# Changing a minibinder against HypA

The target is the hydrogenase maturation factor HypA from Bacteroidota.

Target sequence: MHELSIAASIVDYATDFAREHQAESISRIELEVGQLSGVITDSLEFAMEEAVKGSVLEKAEVVIIEIAGRSECKQCHTQFDNSDWYTPCPNCQAIDSEIIGGKELLIRSVVIG

Starting minibinder sequence: QKLPNIKYSPYEKGGKLVYEFELKNYNVVALLRPIEDGYRAKIFVFRKDGTLAARYSYPYVKSVEDVFKIVEKIQ

Predicted structure:
């Protein structure tokens, strides 16, 4: 369900983008998906495969770029990978941290033609 | 009289409203873009296995309620 909605939104955006640039098709679209975004990459890939049928994206290369989850410790400011819901700081073991990356869900690029 | 509805925040890149409907036989996604007197609506109908069954484009609907009426007929 969530991935289907994302795919539908991407197709809608791409359709408007192509229309604005007077293009009949798009050859490539790059998506950034963070590990902490709540989006399952394989599910989005399948959803895109279906959603693009009959659209300007039908023949497009769909590229999904996974972005690693990253956090910064609030105590010692160490930056570390965080692909789980919870990870203690590897430097000071504090659990108090801020997510600084890996929540991305966006269109990185669109190539016409 | 009432259909199960789930509302989501607008998509950041376009200010569009996204409505997800879990029907008995379909999962339906409605995308609404505000215009002067209403919305431009696009509706994607997916089967439960994720395959696309239909796509509808409505250049004008007066309200979100009109979209609910359309979705209600899909079942």
């Amino acid at each position: 369900m969530h991935e289907l909605s994302i795919a539908a939104s991407i197709v809608d955006y791409a359709t408007d983008f192509a229309r604005e640039h007077q293009a009949e098709s798009i050859s490539r679209i790059e998506l950034e998906v963070g590990q902490l975004s709540g989006v399952i990459t394989d599910s989005l890939e399948f959803a895109m495969e279906e959603a693009v049928k009959g659209s300007v994206l039908e023949k497009a290369e769909v590229v999904i770029i996974e972005i690693a989850g990253r956090s910064e410790c609030k105590q010692c400011h160490t930056q570390f990978d965080n692909s789980d819901w919870y990870t203690p700081c590897p430097n000071c073991q504090a659990i108090d941290s801020e997510i600084i990356g890996g929540k991305e869900l966006l269109i990185r690029s669109v190539v016409i033609g | 009289q009432k259909l199960p509805n789930i509302k989501y925040s607008p998509y950041e890149k376009g200010g569009k409203l996204v409505y997800e409907f879990e029907l008995k036989n379909y999962n339906v996604v409605a995308l609404l873009r505000p215009i002067e007197d209403g919305y431009r609506a696009k509706i994607f109908v997916f089967r439960k296995d994720g395959t696309l069954a239909a796509r509808y484009s409505y250049p004008y609907v007066k309200s979100v309620e009109d979209v609910f009426k359309i979705v209600e007929k899909i079942q």

Every structure and outcome described here is a computed prediction, plausible but not verified by measurement.

## Arg55Lys

Would the Arg55Lys variant be preferred over the starting design for engaging the target? No; neither is predicted to bind better.

Arg55, on the binder's fifth strand, hydrogen-bonds to the backbone of target Ala51 and Lys53. Lysine keeps a positive charge and can also donate hydrogen bonds, which may be enough, although its placement is uncertain. The starting sequence remains our working design, the one on which the next change is made.

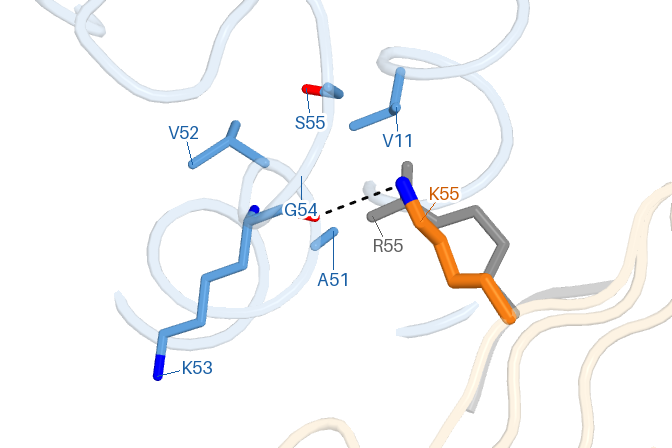
Arg55Lys, with the old side chain in gray, the new one in orange and target residues, including Ala51, Lys53 and Gly54, in blue. Throughout, dashed lines are the polar contacts of just the one model drawn; a bond that most other predictions lack is treated as absent in the text.

## Phe46Arg

Is Phe46Arg a neutral change as far as binding goes? No, it is predicted to be detrimental.

The binder's Phe46, on the fourth strand, rests against target Leu4. The variant cannot be placed reliably, but a charged group is probably a poor substitute for an aromatic ring beside a leucine. We keep the phenylalanine.

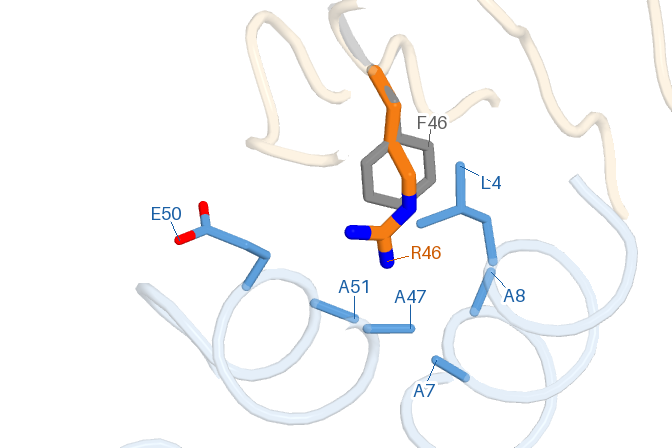
Phe46Arg, laid onto the earlier design's pose, near target Leu4, Ala8, Glu50 and Ala51.

## Phe21Trp/Val29Ser

Does Phe21Trp/Val29Ser compromise recognition of the target? Yes, predicted recognition suffers.

Binder Phe21, on the second strand, only grazes target Met1, while Val29, on the third, sits against Ser5 and Ala8 of a target helix. Serine may give up a useful nonpolar fit, or tryptophan may be too bulky. With two changes and no dependable structure we cannot say which, and neither is kept.

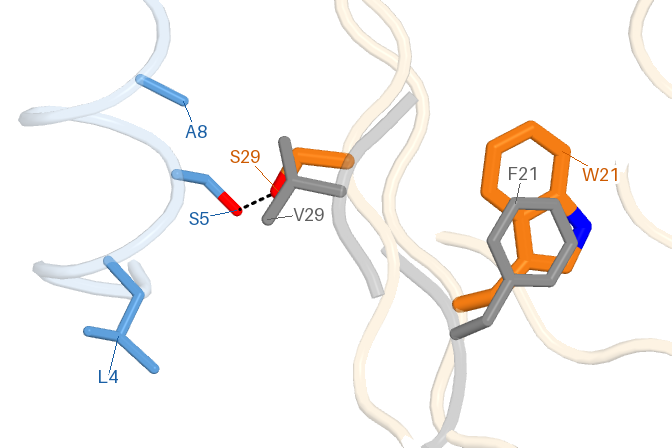
Phe21Trp/Val29Ser, with target Leu4, Ser5 and Ala8.

## Asp49Asn/Arg55Leu

Would Asp49Asn/Arg55Leu tighten or loosen the grip on the target? Loosen it, according to the prediction.

Asp49, in a binder loop, makes only glancing contact with the target's Phe46. The new contacts are uncertain, but a leucine side chain cannot supply the hydrogen bonds that Arg55 gives the target backbone. That is a plausible cost, though this step does not isolate it. Both changes are dropped.

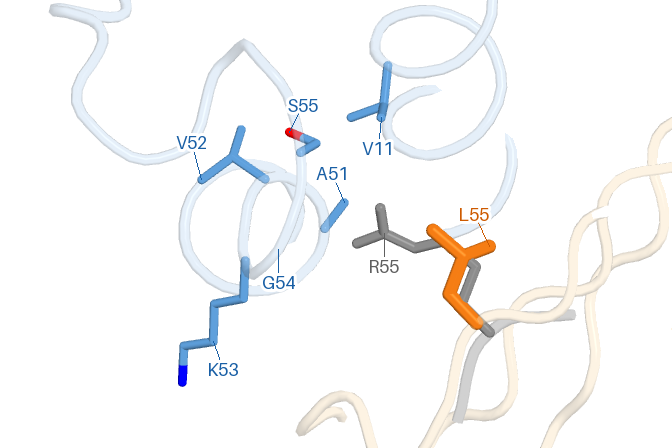
Arg55Leu, beside the target stretch from Ala51 to Ser55.

## Tyr11Phe/Asn27Leu

With Tyr11Phe/Asn27Leu, is binding to the target tightened or loosened? Tightened, by the look of the prediction.

Tyr11, in a binder loop, hardly reaches target Leu105. Phenylalanine, the same ring without the hydroxyl, settles against target Ile6, Ser9 and Leu105. On the third strand, Leu27 meets target Met1 as asparagine did, but with a nonpolar side chain. Elsewhere, binder Leu52 gains close contact with target Glu50, while binder Lys42 loses its snug fit against target Asp12 but retains the salt bridge.

Both changes plausibly suit their largely hydrophobic surroundings, and both enter the working design.

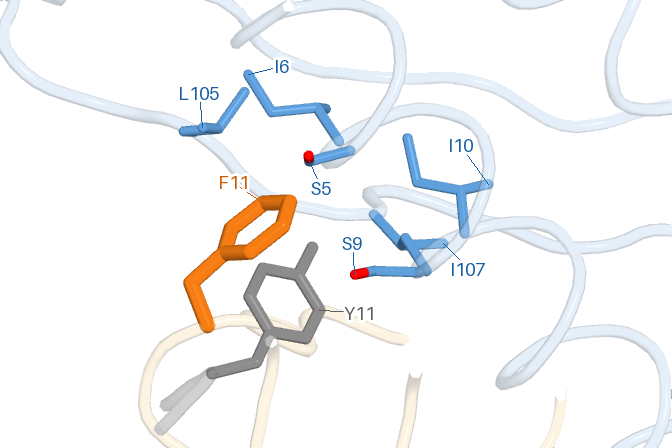
Tyr11Phe, with target Ile6, Ser9, Ile10 and Leu105.

## Phe44Leu/Arg55Lys

Would Phe44Leu/Arg55Lys be preferred over the working design? No, the working design is predicted to bind far better.

Phe44, on the binder's fourth strand, covers target Ala8 and Val11. The variant yields no trustworthy arrangement, but recall that Arg55Lys alone was about neutral in the starting design. Suspicion therefore falls on Leu44, which may be too small to replace the ring. We take neither change.

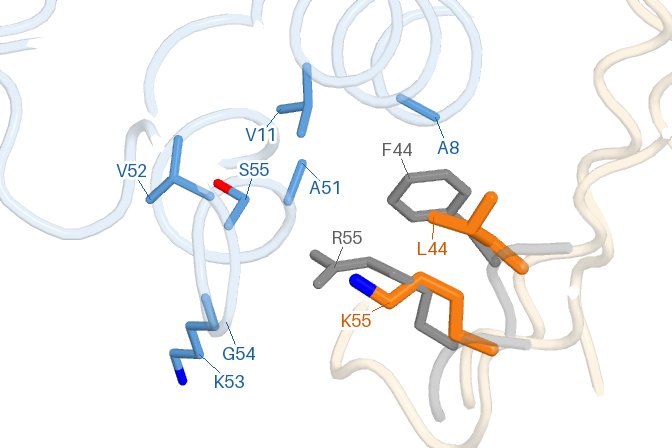
Phe44Leu/Arg55Lys, with target Ala8, Val11, Ala51 and Lys53.

## Ser9Leu/Phe11Tyr

Is Ser9Leu/Phe11Tyr neutral for binding? No, the computed effect is harmful.

The binder's loop residue Ser9 brushes target Leu105 and Leu106, and leucine there reaches target Ile10. Meanwhile, tyrosine at position 11 keeps contact with target Ser9 but lets go of Ile6 and Leu105. The new hydrophobic contact apparently fails to repay those lost, and the working design stands.

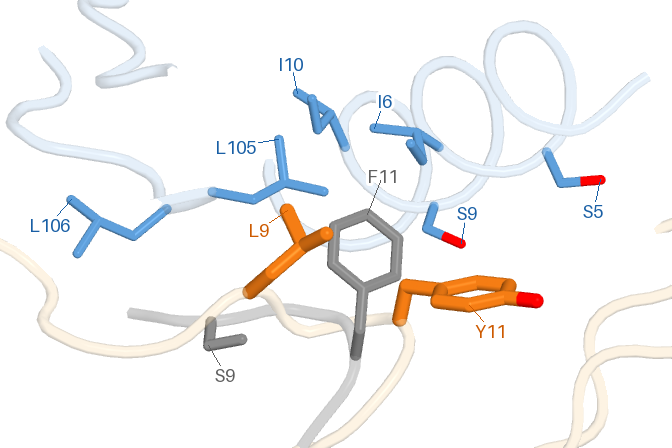
Ser9Leu/Phe11Tyr, with target Ile6, Ser9, Ile10 and Leu105.

## Phe44Pro

Does Phe44Pro compromise recognition of the target? Yes, it is expected to.

This step alters only the ring lying over target Ala8 and Val11. Proline offers less surface and lacks the backbone NH used in strand pairing, so the damage could involve the fold as well as the interface. The modelled complex is too uncertain to tell, and Phe44 stays.

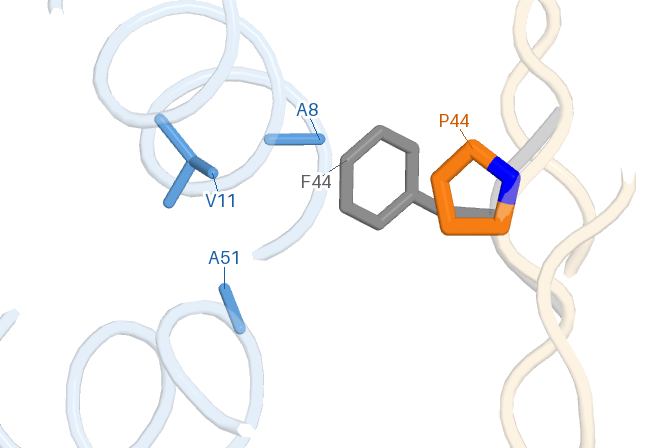
Phe44Pro, with target Ala8, Val11 and Ala51.

## Glu65Asp

Would Glu65Asp tighten or loosen the grip? The prediction is that it tightens it.

Position 65 lies in the binder's helix, and neither glutamate nor the shorter aspartate makes lasting contact with the target. Binder Pro10 does gain a contact with target Leu105, but the contacts do not explain how this follows from the change. Asp65 is carried forward.

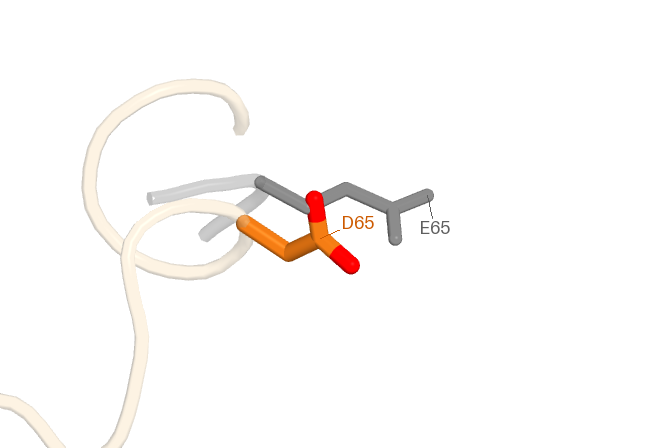
Glu65Asp, with no target residue close enough to be drawn.

## Val18Leu/Glu20Ile

With Val18Leu/Glu20Ile, is binding tightened or loosened? Greatly loosened, as modelled.

Both positions are on the binder's second strand. Val18 skims target Ser5 and Ser9, whereas Glu20 lies against target Met1 and Ser5 and hydrogen-bonds to the latter. Isoleucine's side chain cannot make that bond, and the larger leucine may crowd the helix. Without a reliable structure these remain inferences. Neither change survives.

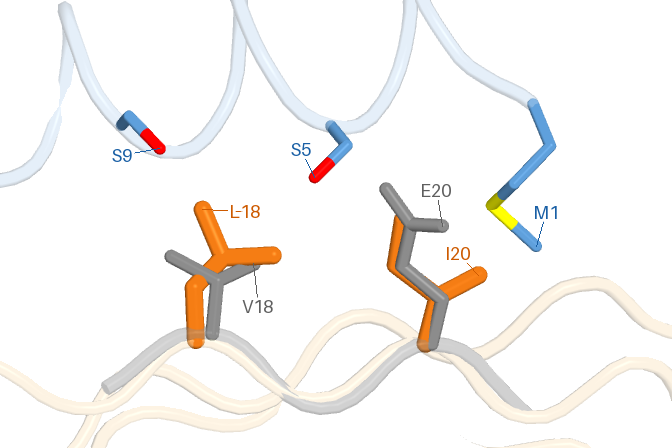
Val18Leu/Glu20Ile, laid onto the earlier design's pose, with target Met1, Ser5 and Ser9.

## Val28Tyr/Thr51His

Would Val28Tyr/Thr51His engage the target better than the working design? No, its predicted binding is far worse.

His51 preserves the binder loop's contact with target Glu50 and adds a hydrogen bond to it. On the third strand, Tyr28 loses valine's faint contact with target Met1. The whole binder also shifts: its Tyr8 meets target Tyr13, and its Leu31 leaves target Ser9. An extra hydrogen bond, then, does not guarantee a better design. We discard the pair.

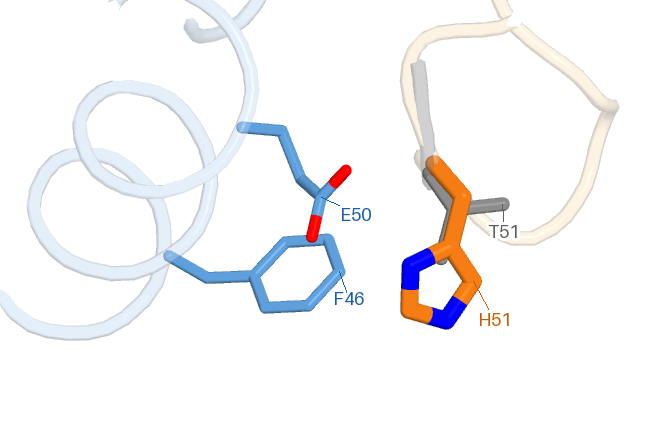
Thr51His, with target Phe46 and Glu50.

## Phe11Tyr

Is Phe11Tyr, on its own, a neutral change? No, it is predicted to be severely detrimental.

In the current working design, Phe11 nestles among target Ile6, Ser9, Ile10, Leu105, Leu106 and Ile107. Tyrosine manages only a slight touch on target Ser5. Binder Pro10 also loses target Leu105, and binder Leu31 loses target Ser9.

Here the hydroxyl is the only difference, and the likely reason is the cost of burying a polar group in a mostly hydrophobic site. Phe11 is retained.

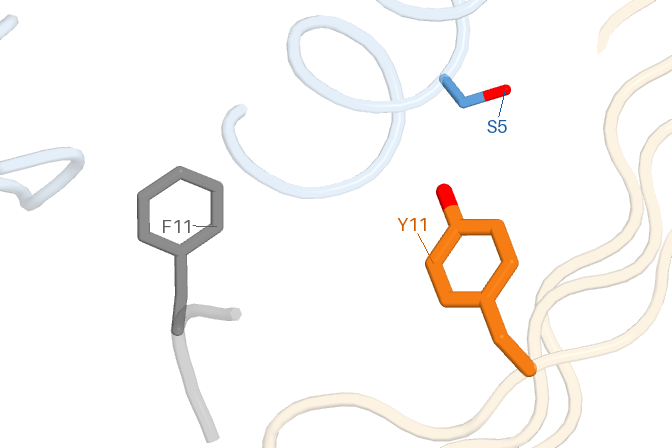
Phe11Tyr, with the old binder laid onto the new pose and target Ser5 drawn.

## Phe11Tyr/Thr51His

Does Phe11Tyr/Thr51His compromise recognition? Yes, and heavily, in the prediction.

His51 again hydrogen-bonds to target Glu50, while Tyr11 again sits outside the hydrophobic site, just reaching target Ser5. Since tyrosine alone produces a large loss, it probably accounts for this one, and histidine does not rescue it. The working design is unchanged.

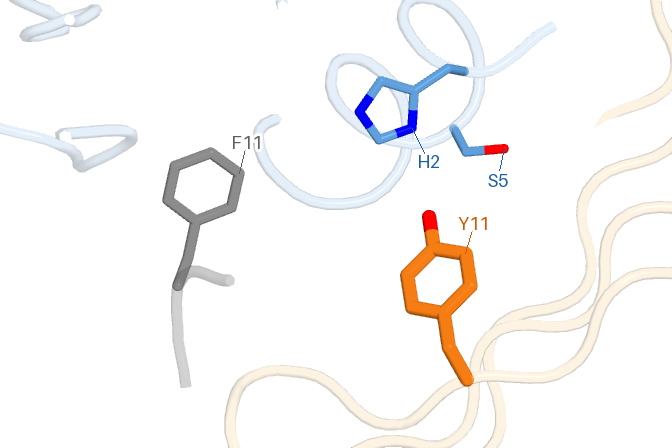
Phe11Tyr, with the old binder laid onto the new pose, near target His2 and Ser5.

## Phe11Asn/Lys42Gly

Would Phe11Asn/Lys42Gly tighten or loosen the grip? It is expected to loosen it a great deal.

Asparagine puts a small polar group in place of the ring at position 11. Glycine removes the salt bridge from binder Lys42 to target Asp12 and may destabilize the fourth strand. Either could hurt, and the variant has no well-defined placement. Both are set aside.

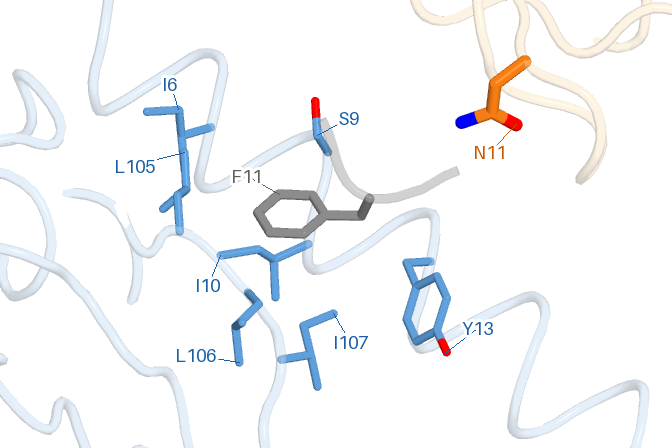
Phe11Asn, laid onto the earlier design's pose, among target Ile6, Ile10, Leu105 and Ile107.

## Pro10Ile/Val28Glu

With Pro10Ile/Val28Glu, is binding tightened or loosened? Much loosened, going by the computation.

Binder Pro10 leans on target Leu105, and Val28 lightly meets target Met1; neither replacement holds a contact. Although binder Leu27 gains target Leu4, Phe11 loses target Ile6, Ser9 and Ile10. Perhaps proline's rigidity positions the neighboring ring, though Glu28 may share the blame. Neither is adopted.

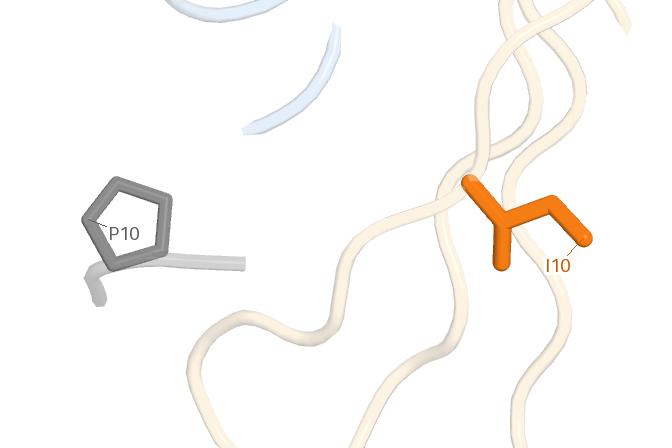
Pro10Ile, with the old binder laid onto the new pose and no target residue near enough to draw.

## Lys7Gly/Arg55Met

Would Lys7Gly/Arg55Met be preferred for engaging the target? No, the working design is predicted to bind better.

Lys7, in a binder loop, has only marginal contact with target His2 and Ser5, while Arg55 now hydrogen-bonds to the backbone of target Ala51, Lys53 and Gly54. Neither new residue engages the target consistently. Methionine is long but, like leucine, has no side-chain donor, which may be why lysine alone was tolerated. Glycine could also slacken the loop. We keep Lys7 and Arg55.

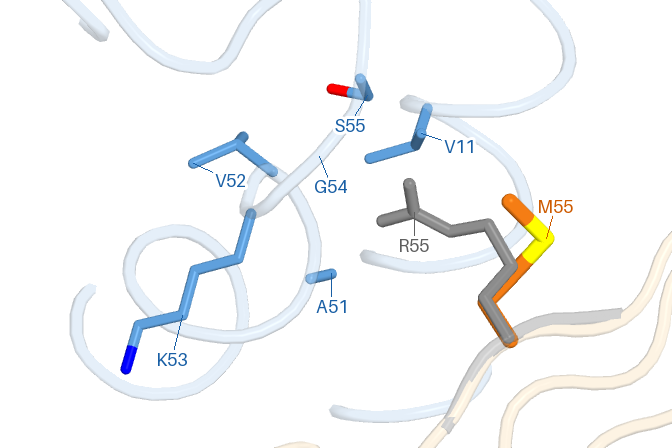
Arg55Met, with target Ala51, Lys53 and Gly54.

## Phe11Met/Phe44Met

Is Phe11Met/Phe44Met neutral as far as binding goes? No, the predicted loss is large.

This step replaces both the ring beside target Ile6 and Leu105 and the ring over target Ala8 and Val11. Methionine is hydrophobic too, so shape and rigidity may matter at one or both sites, although the new contacts cannot be established. Both phenylalanines remain.

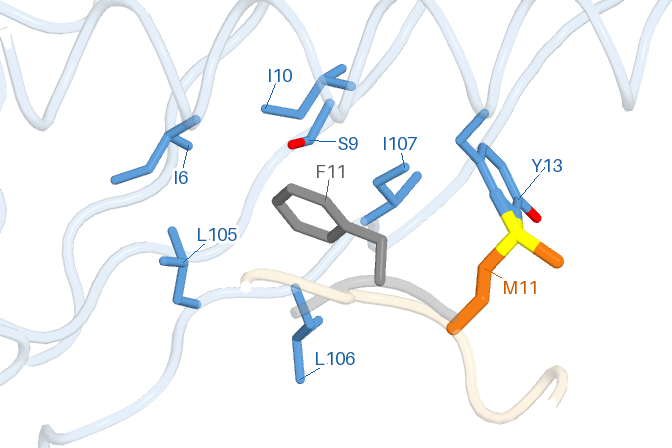
Phe11Met, with target Ile6, Ile10, Leu105 and Ile107.

## Lys2Glu/Leu52Phe

Does Lys2Glu/Leu52Phe compromise recognition of the target? No, predicted recognition improves.

On the binder's first strand, Lys2 has no stable target partner, whereas Glu2 lies against target Val111. In the loop, Phe52 keeps leucine's backbone hydrogen bond and contact with target Glu50, and its larger ring also reaches target Lys53.

The binder shifts as well. Its Gln1 pairs backbone to backbone with target Ile112, and its Leu3 meets target Phe17 and His21, while Phe11 gives up target Ile6, Ser9 and Ile10. The new contacts may outweigh that loss, but we cannot credit either change alone. Both are kept.

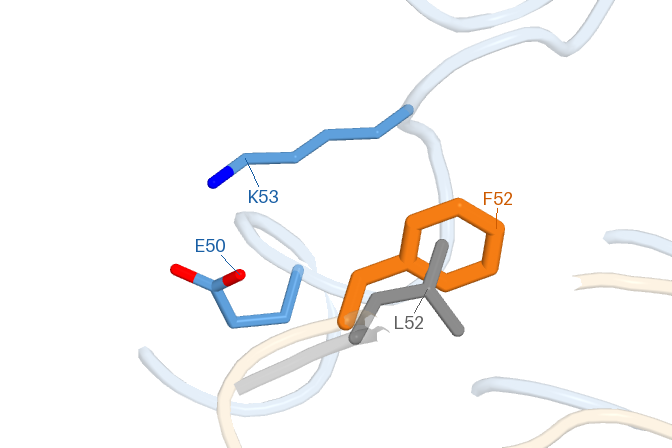
Leu52Phe, with target Glu50 and Lys53.

## Lys2Glu/Tyr11Phe/Asn27Leu/Leu52Phe/Glu65Asp

Where do these steps leave us? This combination is the best design overall, with a confidently modelled interface and far better predicted binding than the start.

Final sequence: QELPNIKYSPFEKGGKLVYEFELKNYLVVALLRPIEDGYRAKIFVFRKDGTFAARYSYPYVKSVDDVFKIVEKIQ

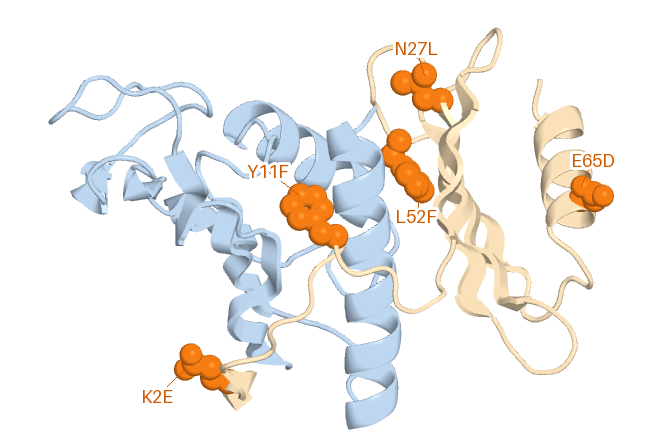
The whole final complex, with the target in pale blue, the binder in pale orange and side chains that differ from the start as orange spheres.

## What does HypA want from a binder?

The predictions favor a largely nonpolar sheet face against the target's N-terminal helix. Binder Leu27, Val29 and Leu31 supply aliphatic contacts, Phe44 covers target Ala8 and Val11, and binder Phe46 meets target Leu4, Glu50 and Ala51. Polar groups border this face: binder Glu20 hydrogen-bonds to target Ser5, and binder Arg33, Arg40 and Lys42 form salt bridges with the target's Asp12 and Asp16 patch, though none was changed in isolation.

They also favor backbone pairing between the binder's first eight residues and the target strand from Ile107 to Ile112, supported by the hydrophobic binder residues Leu3, Ile6 and Tyr8. In the final arrangement, binder Pro10 occupies the site by target Ile6, Ser9 and Ile10, and Phe11 lies against target Ser37, Val39 and Leu105. Phenylalanine's advantage over tyrosine was computed before that shift. Around target Glu50 to Gly54, the favored design offers a large nonpolar side chain at binder position 52 and a positively charged hydrogen-bond donor at 55.

And what should we avoid? The predictions argue directly against tyrosine at binder position 11, proline at 44 and arginine at 46. Less directly, through paired changes, they discourage trading the rings at 11 and 44 for aliphatic chains, replacing Pro10, making position 29 polar, and stripping the hydrogen-bonding groups from positions 20 and 55.